The surface this nanobody covers on its target, a bacterial DUF3892 domain-containing protein, lies where a set of strands meets a helix. Valine, tryptophan, methionine and phenylalanine side chains form a hydrophobic patch there, with polar and charged residues around it. We follow a series of script-chosen mutations, each made on the best design so far, which we call the reference. None of these binders has been made or tested, so every structure and binding effect here is a computed prediction.

The target sequence: MAVRIICINKSEGYHENPHEAVSYYGWENEMTKERGRTDRVTMVKFMKEGGSAYVTDRFEKKVYCQVKKSSRGTEFLQTTSDGRLTNNLLELLECR

The starting nanobody: EVQLVESGGGLVQAGGSLRLSCVASGITSNLDSMAWYRQPPGNERDWVATIIRSLIGYADSVKGRFTVSRDNAKNTLYLQMNSLEPEDTATYYCWDEERDIWGQGTLVTVSS

Computed backbone of the complex, before any changes:
Amino acid sequence: MAVRIICINKSEGYHENPHEAVSYYGWENEMTKERGRTDRVTMVKFMKEGGSAYVTDRFEKKVYCQVKKSSRGTEFLQTTSDGRLTNNLLELLECR
Amino acid sequence: EVQLVESGGGLVQAGGSLRLSCVASGITSNLDSMAWYRQPPGNERDWVATIIRSLIGYADSVKGRFTVSRDNAKNTLYLQMNSLEPEDTATYYCWDEERDIWGQGTLVTVSS
């Protein structure tokens, strides 16, 4: 099953990797449009269990996420496009 | 065939708690995408909560009061309902999204 990431929440403070600042991901079930908000650790677990997550770019194309690890060992989600890492998640609005 | 059976409904006073269960039988894989819906008397079926693997979402009207969980070893989905209000009176259904299968429902009546 796939979810669309629609917003993020960032924690304050210093983060060497800006993706480590994401504390929560707001998501929408692709099929039903029902929504939830999930912390980073649990979102990583969802991905490792075979879950799929994406954002929609300005052209309404799906840009899929994958799990990445920082030099400090922190796991997070990051988008990829054509084999390249992209920062589409960081451009999302804060979840209210 | 795959079947879902809800249980745990009943009569409870406002402010009370109930735990609903949804037991799945005849499945060969995990209950990865499941939901709770409810149908108040004379009204349409409303979304309550969703669980997709480890992701969980709630309708605004129940957030903070209801908790969904799953025990894969028992093929069971739970809905813990706290701080119940008369407006929570409804027949509660579990739904398996992947298989598009509904349970028969369990009635919850919350009296003032």

Residues are numbered sequentially along each chain, not by an antibody scheme. The starting nanobody, our first reference, reaches the patch with its CDR2 loop, while CDR3 and the framework residues Y37 and W47 meet the neighboring surface. Mutations are always in the binder, and the residues they are said to touch are the target's.

The first design combines I52R, S54G and E98D. In CDR2, I52 rests against the target's M1, W27 and N29, and S54 hydrogen-bonds to the backbone of F46. E98, in CDR3, only grazes M1. Taken together, these mutations are predicted to strongly disfavor binding. No reliable bound arrangement emerges, so there are no new contacts to read. Arginine may be a poor fit for isoleucine's largely nonpolar surroundings, though any of the three mutations could be responsible.

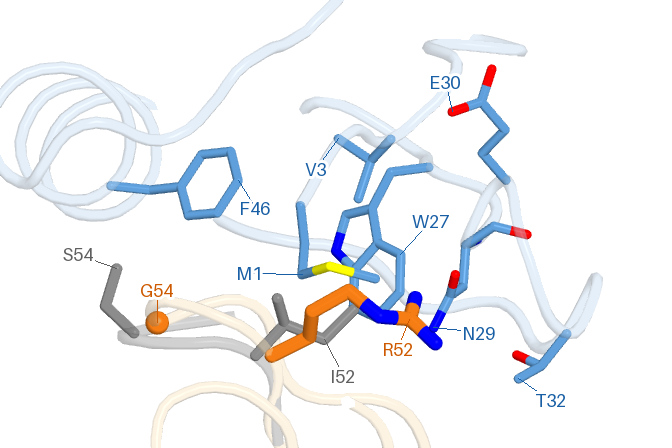
I52R and S54G laid onto the reference pose near M1, W27, N29 and F46, with old side chains gray, new ones orange and target residues blue. Throughout, dashed lines are the polar contacts of just the one model drawn; only those that persist from model to model count as bonds in the text.

Next come S54R, I56V and Y58F, all in CDR2. S54 has its bond to the F46 backbone, I56 lightly touches W27 and the strand from G36 to T38, and Y58 brushes R35. In the prediction, this set likely makes the binder neither tighter nor looser, and the reference stays. R54 now lies along the target's T42, K45 and F46 and forms a salt bridge with E49. That gain may be offset, since it also approaches the positive charge of K45, and the binder's R53 stops packing against E49.

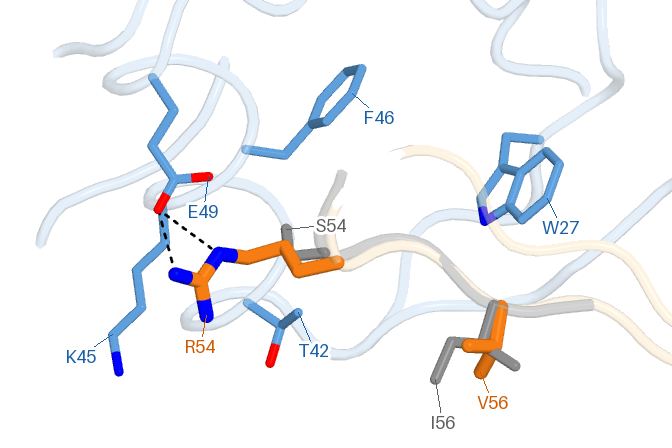
S54R and I56V beside the target's W27, T42, K45, F46 and E49.

Another design carries S33G, S54H and Y58K. S33, in CDR1, skims M1, while S54 bonds to the helix backbone and Y58 just reaches R35. Following these mutations, the nanobody is expected to bind far more weakly. It has no dependable placement on the target, so contacts cannot tell us which change matters.

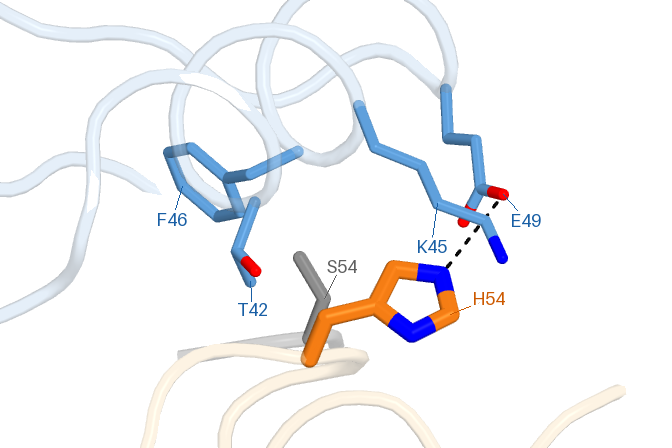
S54H beside the target's T42, K45, F46 and E49.

Now consider R53N, L55V and Y58F. In CDR2, R53 lies against F46 and E49 and hydrogen-bonds to the E49 backbone. L55 nestles among V3, W27, T38, M43 and F46, and Y58 sits at the fringe by R35. As a group, the mutations appear to disfavor binding heavily in the model, and no convincing complex forms. Two well-packed side chains are shortened at once, so lost packing is a reasonable suspect.

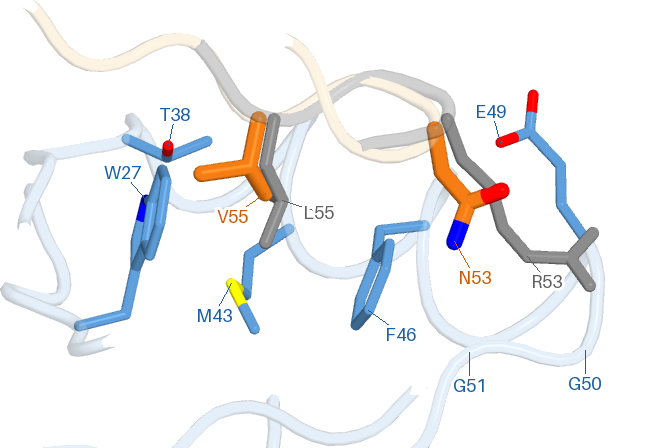
L55V and R53N laid onto the reference pose, with the target's W27, M43, F46 and E49.

T50S, S54T and E97T alter three polar residues. T50, in CDR2, has a glancing contact with E34, S54 bonds to the F46 backbone, and E97, in CDR3, hydrogen-bonds to N29. The combination is predicted to make a much looser binder than the reference. Its position on the target is uncertain. Either hydrogen bond could be disturbed, but we cannot separate the effects.

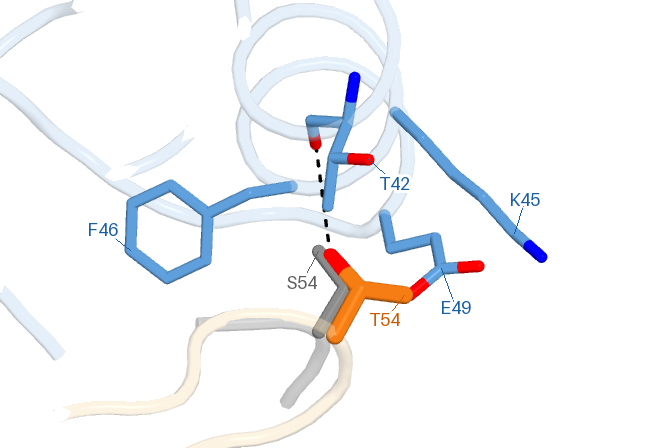
S54T next to the target's T42, K45, F46 and E49.

R53N is then tried alone, replacing the arginine that leans on F46 and E49. Following this mutation, predicted binding is far weaker, with no well-defined bound structure. Asparagine can still make hydrogen bonds, but it lacks arginine's long hydrocarbon stem. The position probably needs enough reach and surface to cover the end of the target's helix.

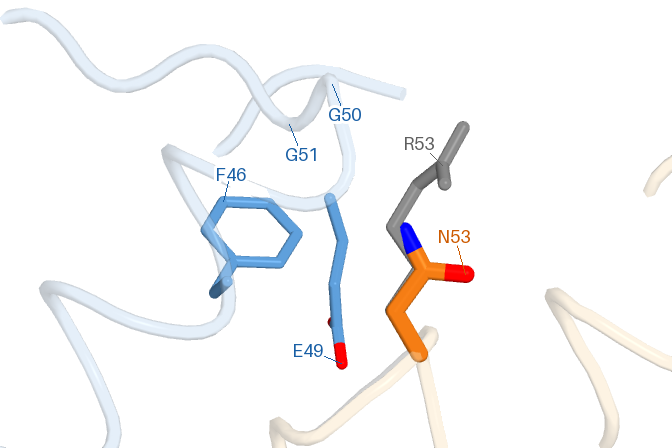
R53N with the target's F46, E49, G50 and G51.

The next design brings together S33N, I52L and S54D. S33 is marginally in touch with M1, I52 sits on M1, W27 and N29, and S54 bonds to F46. Taken as a set, they are computed to disfavor binding sharply, and the nanobody finds no clear seat. Leucine branches differently from isoleucine, and aspartate would bring negative charge near the target's E49. Either could contribute.

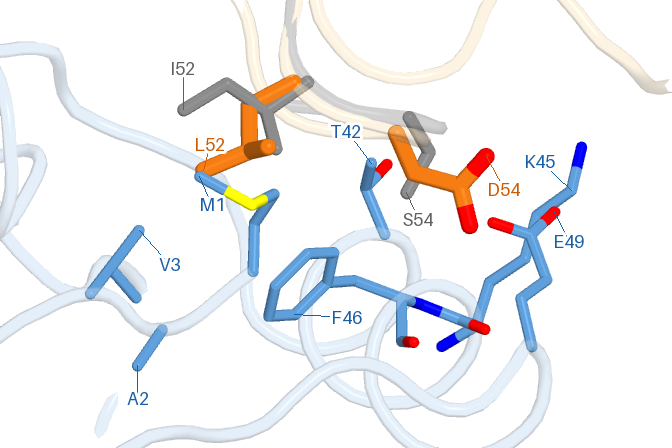
I52L and S54D laid onto the reference pose near the target's M1, V3, K45, F46 and E49.

T50I, L55F and E98N change the leucine in the hydrophobic patch along with two peripheral residues, T50 by E34 and E98 by M1. They likely make the binder much looser, according to the prediction. No trustworthy complex results. A rigid phenyl ring may not fit the space that leucine occupies, although the accompanying mutations leave that open.

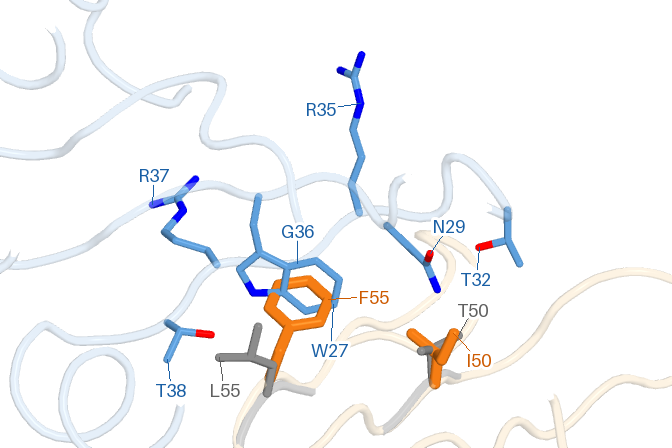
L55F and T50I laid onto the reference pose, with the target's W27, N29, T32 and T38.

S54K changes only the serine that bonds to the backbone of F46. With this mutation, the nanobody is expected to bind much more weakly, and its placement is unresolved. Arginine was tolerated here alongside I56V and Y58F, so length and positive charge are not a sufficient explanation. Perhaps its flat guanidinium group makes interactions that lysine cannot, or perhaps its companion mutations helped.

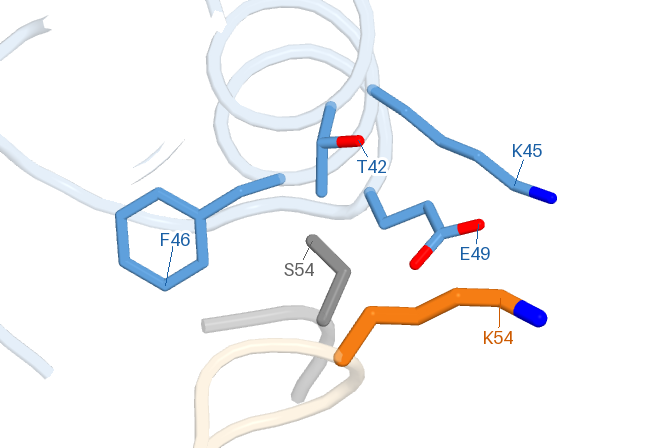
S54K alongside the target's T42, K45, F46 and E49.

L55V now comes by itself, at the leucine surrounded by V3, W27, T38, M43 and F46. Taken on its own, it appears to strongly disfavor binding in the model, leaving no reliable structure to inspect. Valine is also hydrophobic, but it is a carbon shorter and branches right beside the backbone. It probably cannot reach as far into the patch.

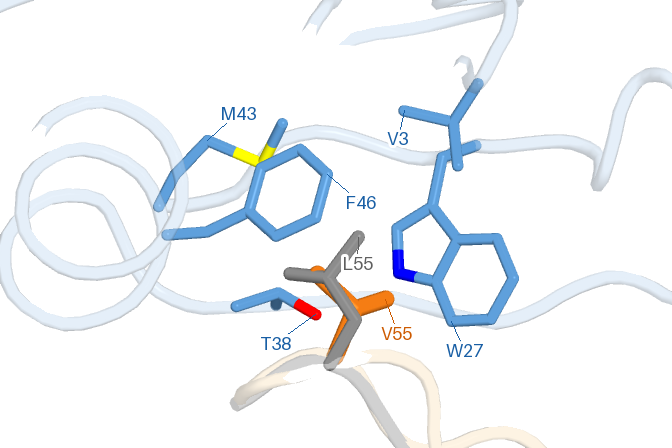
L55V laid onto the reference pose among the target's V3, W27, T38, M43 and F46.

S54T, L55V and I56E rewrite a continuous stretch of CDR2. S54 meets the helix backbone, L55 fills the hydrophobic patch, and I56 skirts W27 and the adjacent strand. Together they are predicted to make a far looser binder, with no settled orientation. L55V could account for this alone, so we learn little about the other two.

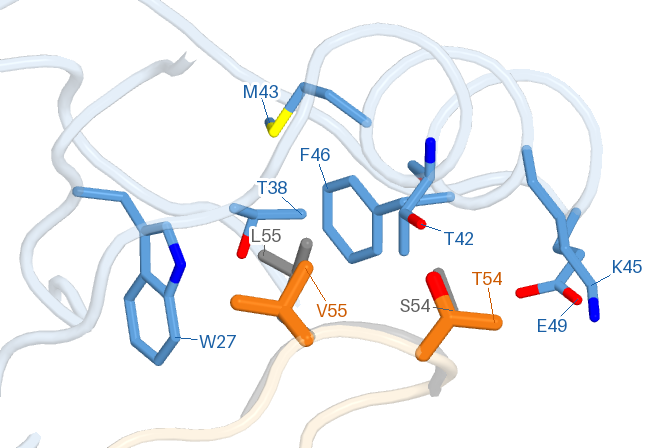
L55V and S54T laid onto the reference pose near the target's W27, M43, K45, F46 and E49.

S54E puts glutamate in place of the serine bonded to F46. Following this mutation, computed binding is much weaker, and the complex is poorly defined. Repulsion from the target's E49 is possible, but lysine fared badly too, so losing the small serine's fit may matter more than charge.

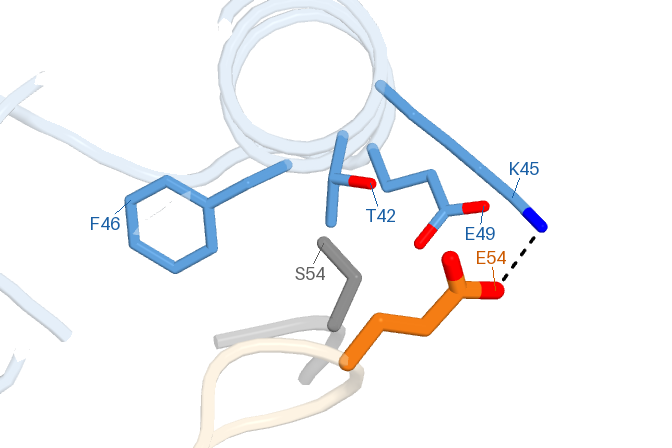
S54E beside the target's T42, K45, F46 and E49.

E97Q swaps an acid for an amide at the CDR3 residue that hydrogen-bonds to N29. Taken on its own, it appears to favor binding in the prediction, and this design becomes the reference. Q97 keeps the bond to N29 and also rests against the target's M1 and M31. A neutral amide gives up its surrounding water more readily than a carboxylate, which likely helps it settle beside these methionines.

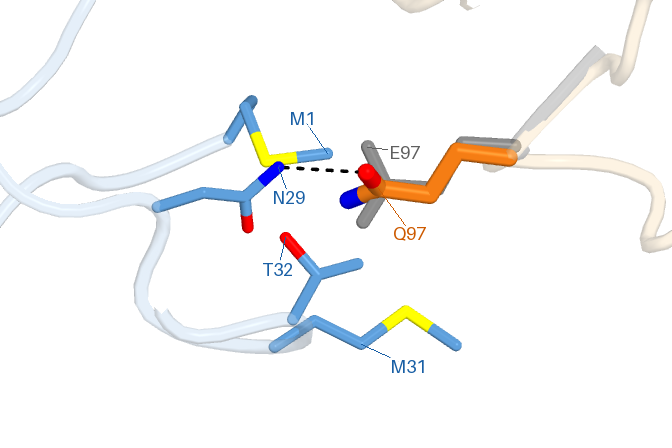
E97Q with the target's M1, N29, M31 and T32.

With Q97 in place, L55M changes the leucine that contacts V3, W27, T38, M43 and F46. This is expected to make the binder much looser than the reference, and no clear binding arrangement remains. Methionine is nonpolar and close to leucine in volume, but unbranched and more flexible. Together with the valine result, this suggests that the patch selects for leucine's particular shape.

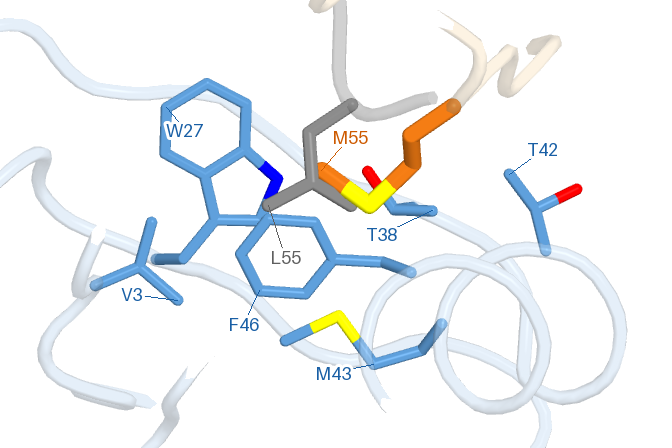
L55M among the target's V3, W27, T38, M43 and F46.

The next design adds R53Y, I56E and E98D. In the reference, R53 covers F46, E49 and G50 and bonds to the E49 backbone, I56 grazes W27 and G36 to T38, and E98 has no consistent partner. Following these mutations, the nanobody is predicted to bind more strongly, and all three join E97Q in the new reference.

Y53 gives up the backbone bond but spreads across the target's F46, E49, G50 and G51. E56 keeps the same light contacts, and D98 just reaches M1. The binder's S54 trades its bonds to the backbones of T42 and F46 for bonds to E49. Glycines leave the backbone exposed, a good surface for a flat ring, so tyrosine is a plausible source of the gain, though no design isolates it.

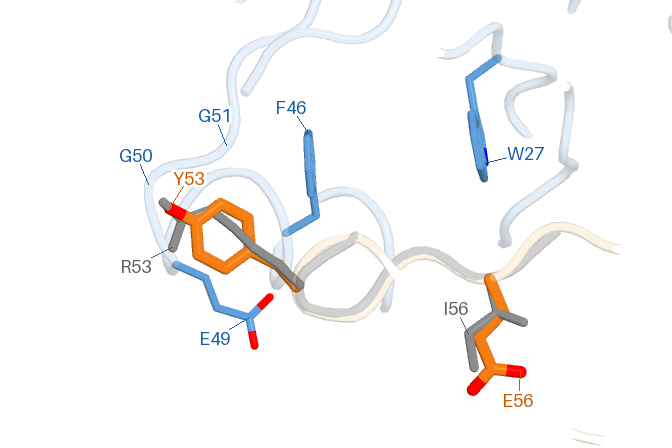
R53Y and I56E with the target's W27, F46, E49, G50 and G51.

T50N, I52P and S54Q follow. T50 by now hydrogen-bonds to E34, I52 still lies on M1, W27 and N29, and S54 leans on K45 while bonding to E49. Taken together, the mutations appear to weigh heavily against modeled binding, and the nanobody cannot be placed with any certainty. Proline could reshape CDR2, but all three changes replace residues with established contacts.

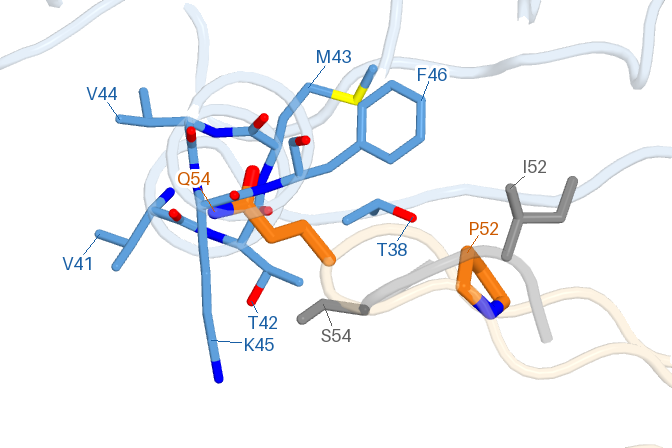
I52P and S54Q laid onto the reference pose near the target's T38, T42, M43, K45 and F46.

E56F replaces the glutamate that skims W27 and G36 to T38. In the prediction, it likely makes the binder far looser. F56 only brushes W27 and G36 and no longer touches R37 or T38. Such small contact changes do not explain so large a drop. One possibility is that glutamate benefits from the nearby positive charge of the target's R37, while the ring finds nowhere to bury itself.

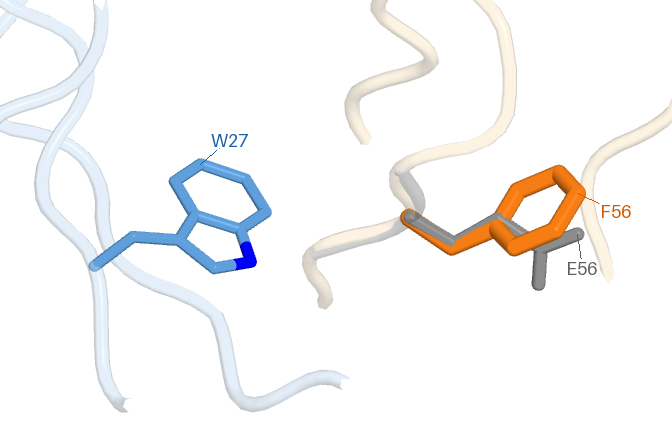
E56F beside the target's W27.

Another design combines E56L, G57S and D100N. E56 lies lightly along the strand, its CDR2 neighbor G57 grazes W27, R35 and G36, and D100, in CDR3, makes no lasting contact. Following these mutations, the nanobody is expected to bind much more weakly. L56 retains only a faint touch on W27. S57 now presses against that tryptophan, while the binder's I52 loses its packing on W27 and N29. The added serine side chain may push the loop away, although replacing E56 was also costly by itself.

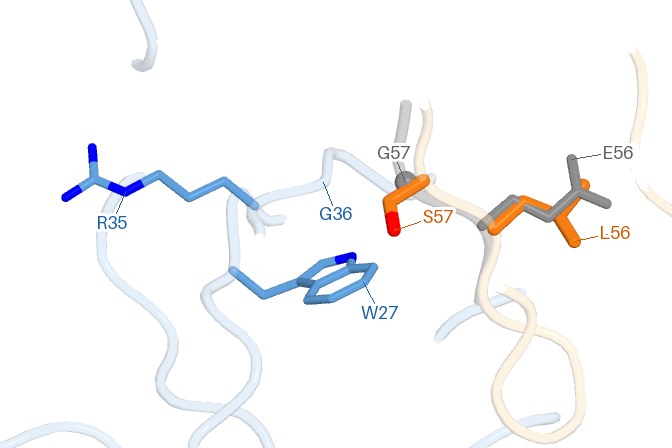
G57S and E56L with the target's W27, R35 and G36.

The best design overall carries R53Y, I56E, E97Q and E98D. It is predicted to bind far better than the starting nanobody, and its interface is modeled with confidence.

The final nanobody: EVQLVESGGGLVQAGGSLRLSCVASGITSNLDSMAWYRQPPGNERDWVATIIYSLEGYADSVKGRFTVSRDNAKNTLYLQMNSLEPEDTATYYCWDQDRDIWGQGTLVTVSS

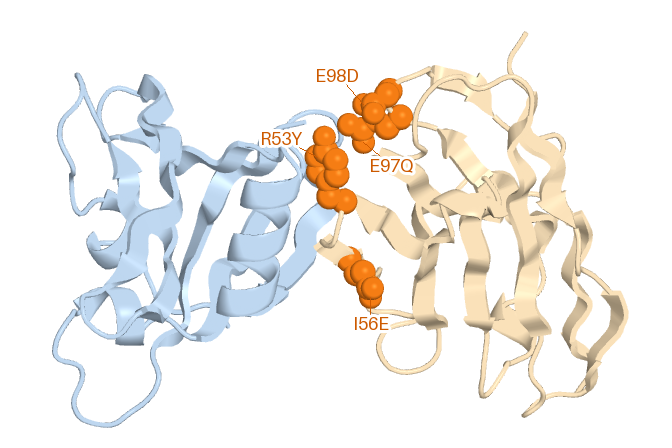
The final complex, with the target pale blue, the binder pale orange and the side chains that differ from the start as orange spheres.

The predictions favor a binder built around a closely fitted CDR2. Leucine at 55 fills the target's hydrophobic patch, isoleucine at 52 covers M1, W27 and N29, and a large side chain at 53, tyrosine in the best design, lies over the end of the helix. Serine is the safest choice at 54, where only arginine, in combination, was also tolerated. At 97, neutral glutamine is preferred to glutamate beside the target's methionines. The binder's Y37, W47 and T50 hydrogen-bond to the target's E34, and its W95 rests on M31 and T32, though none was changed on its own.

The same predictions argue against valine or methionine at 55, asparagine at 53, and lysine or glutamate at 54. At the edge of the interface, they favor glutamate over phenylalanine at 56 and, more tentatively, keeping glycine at 57.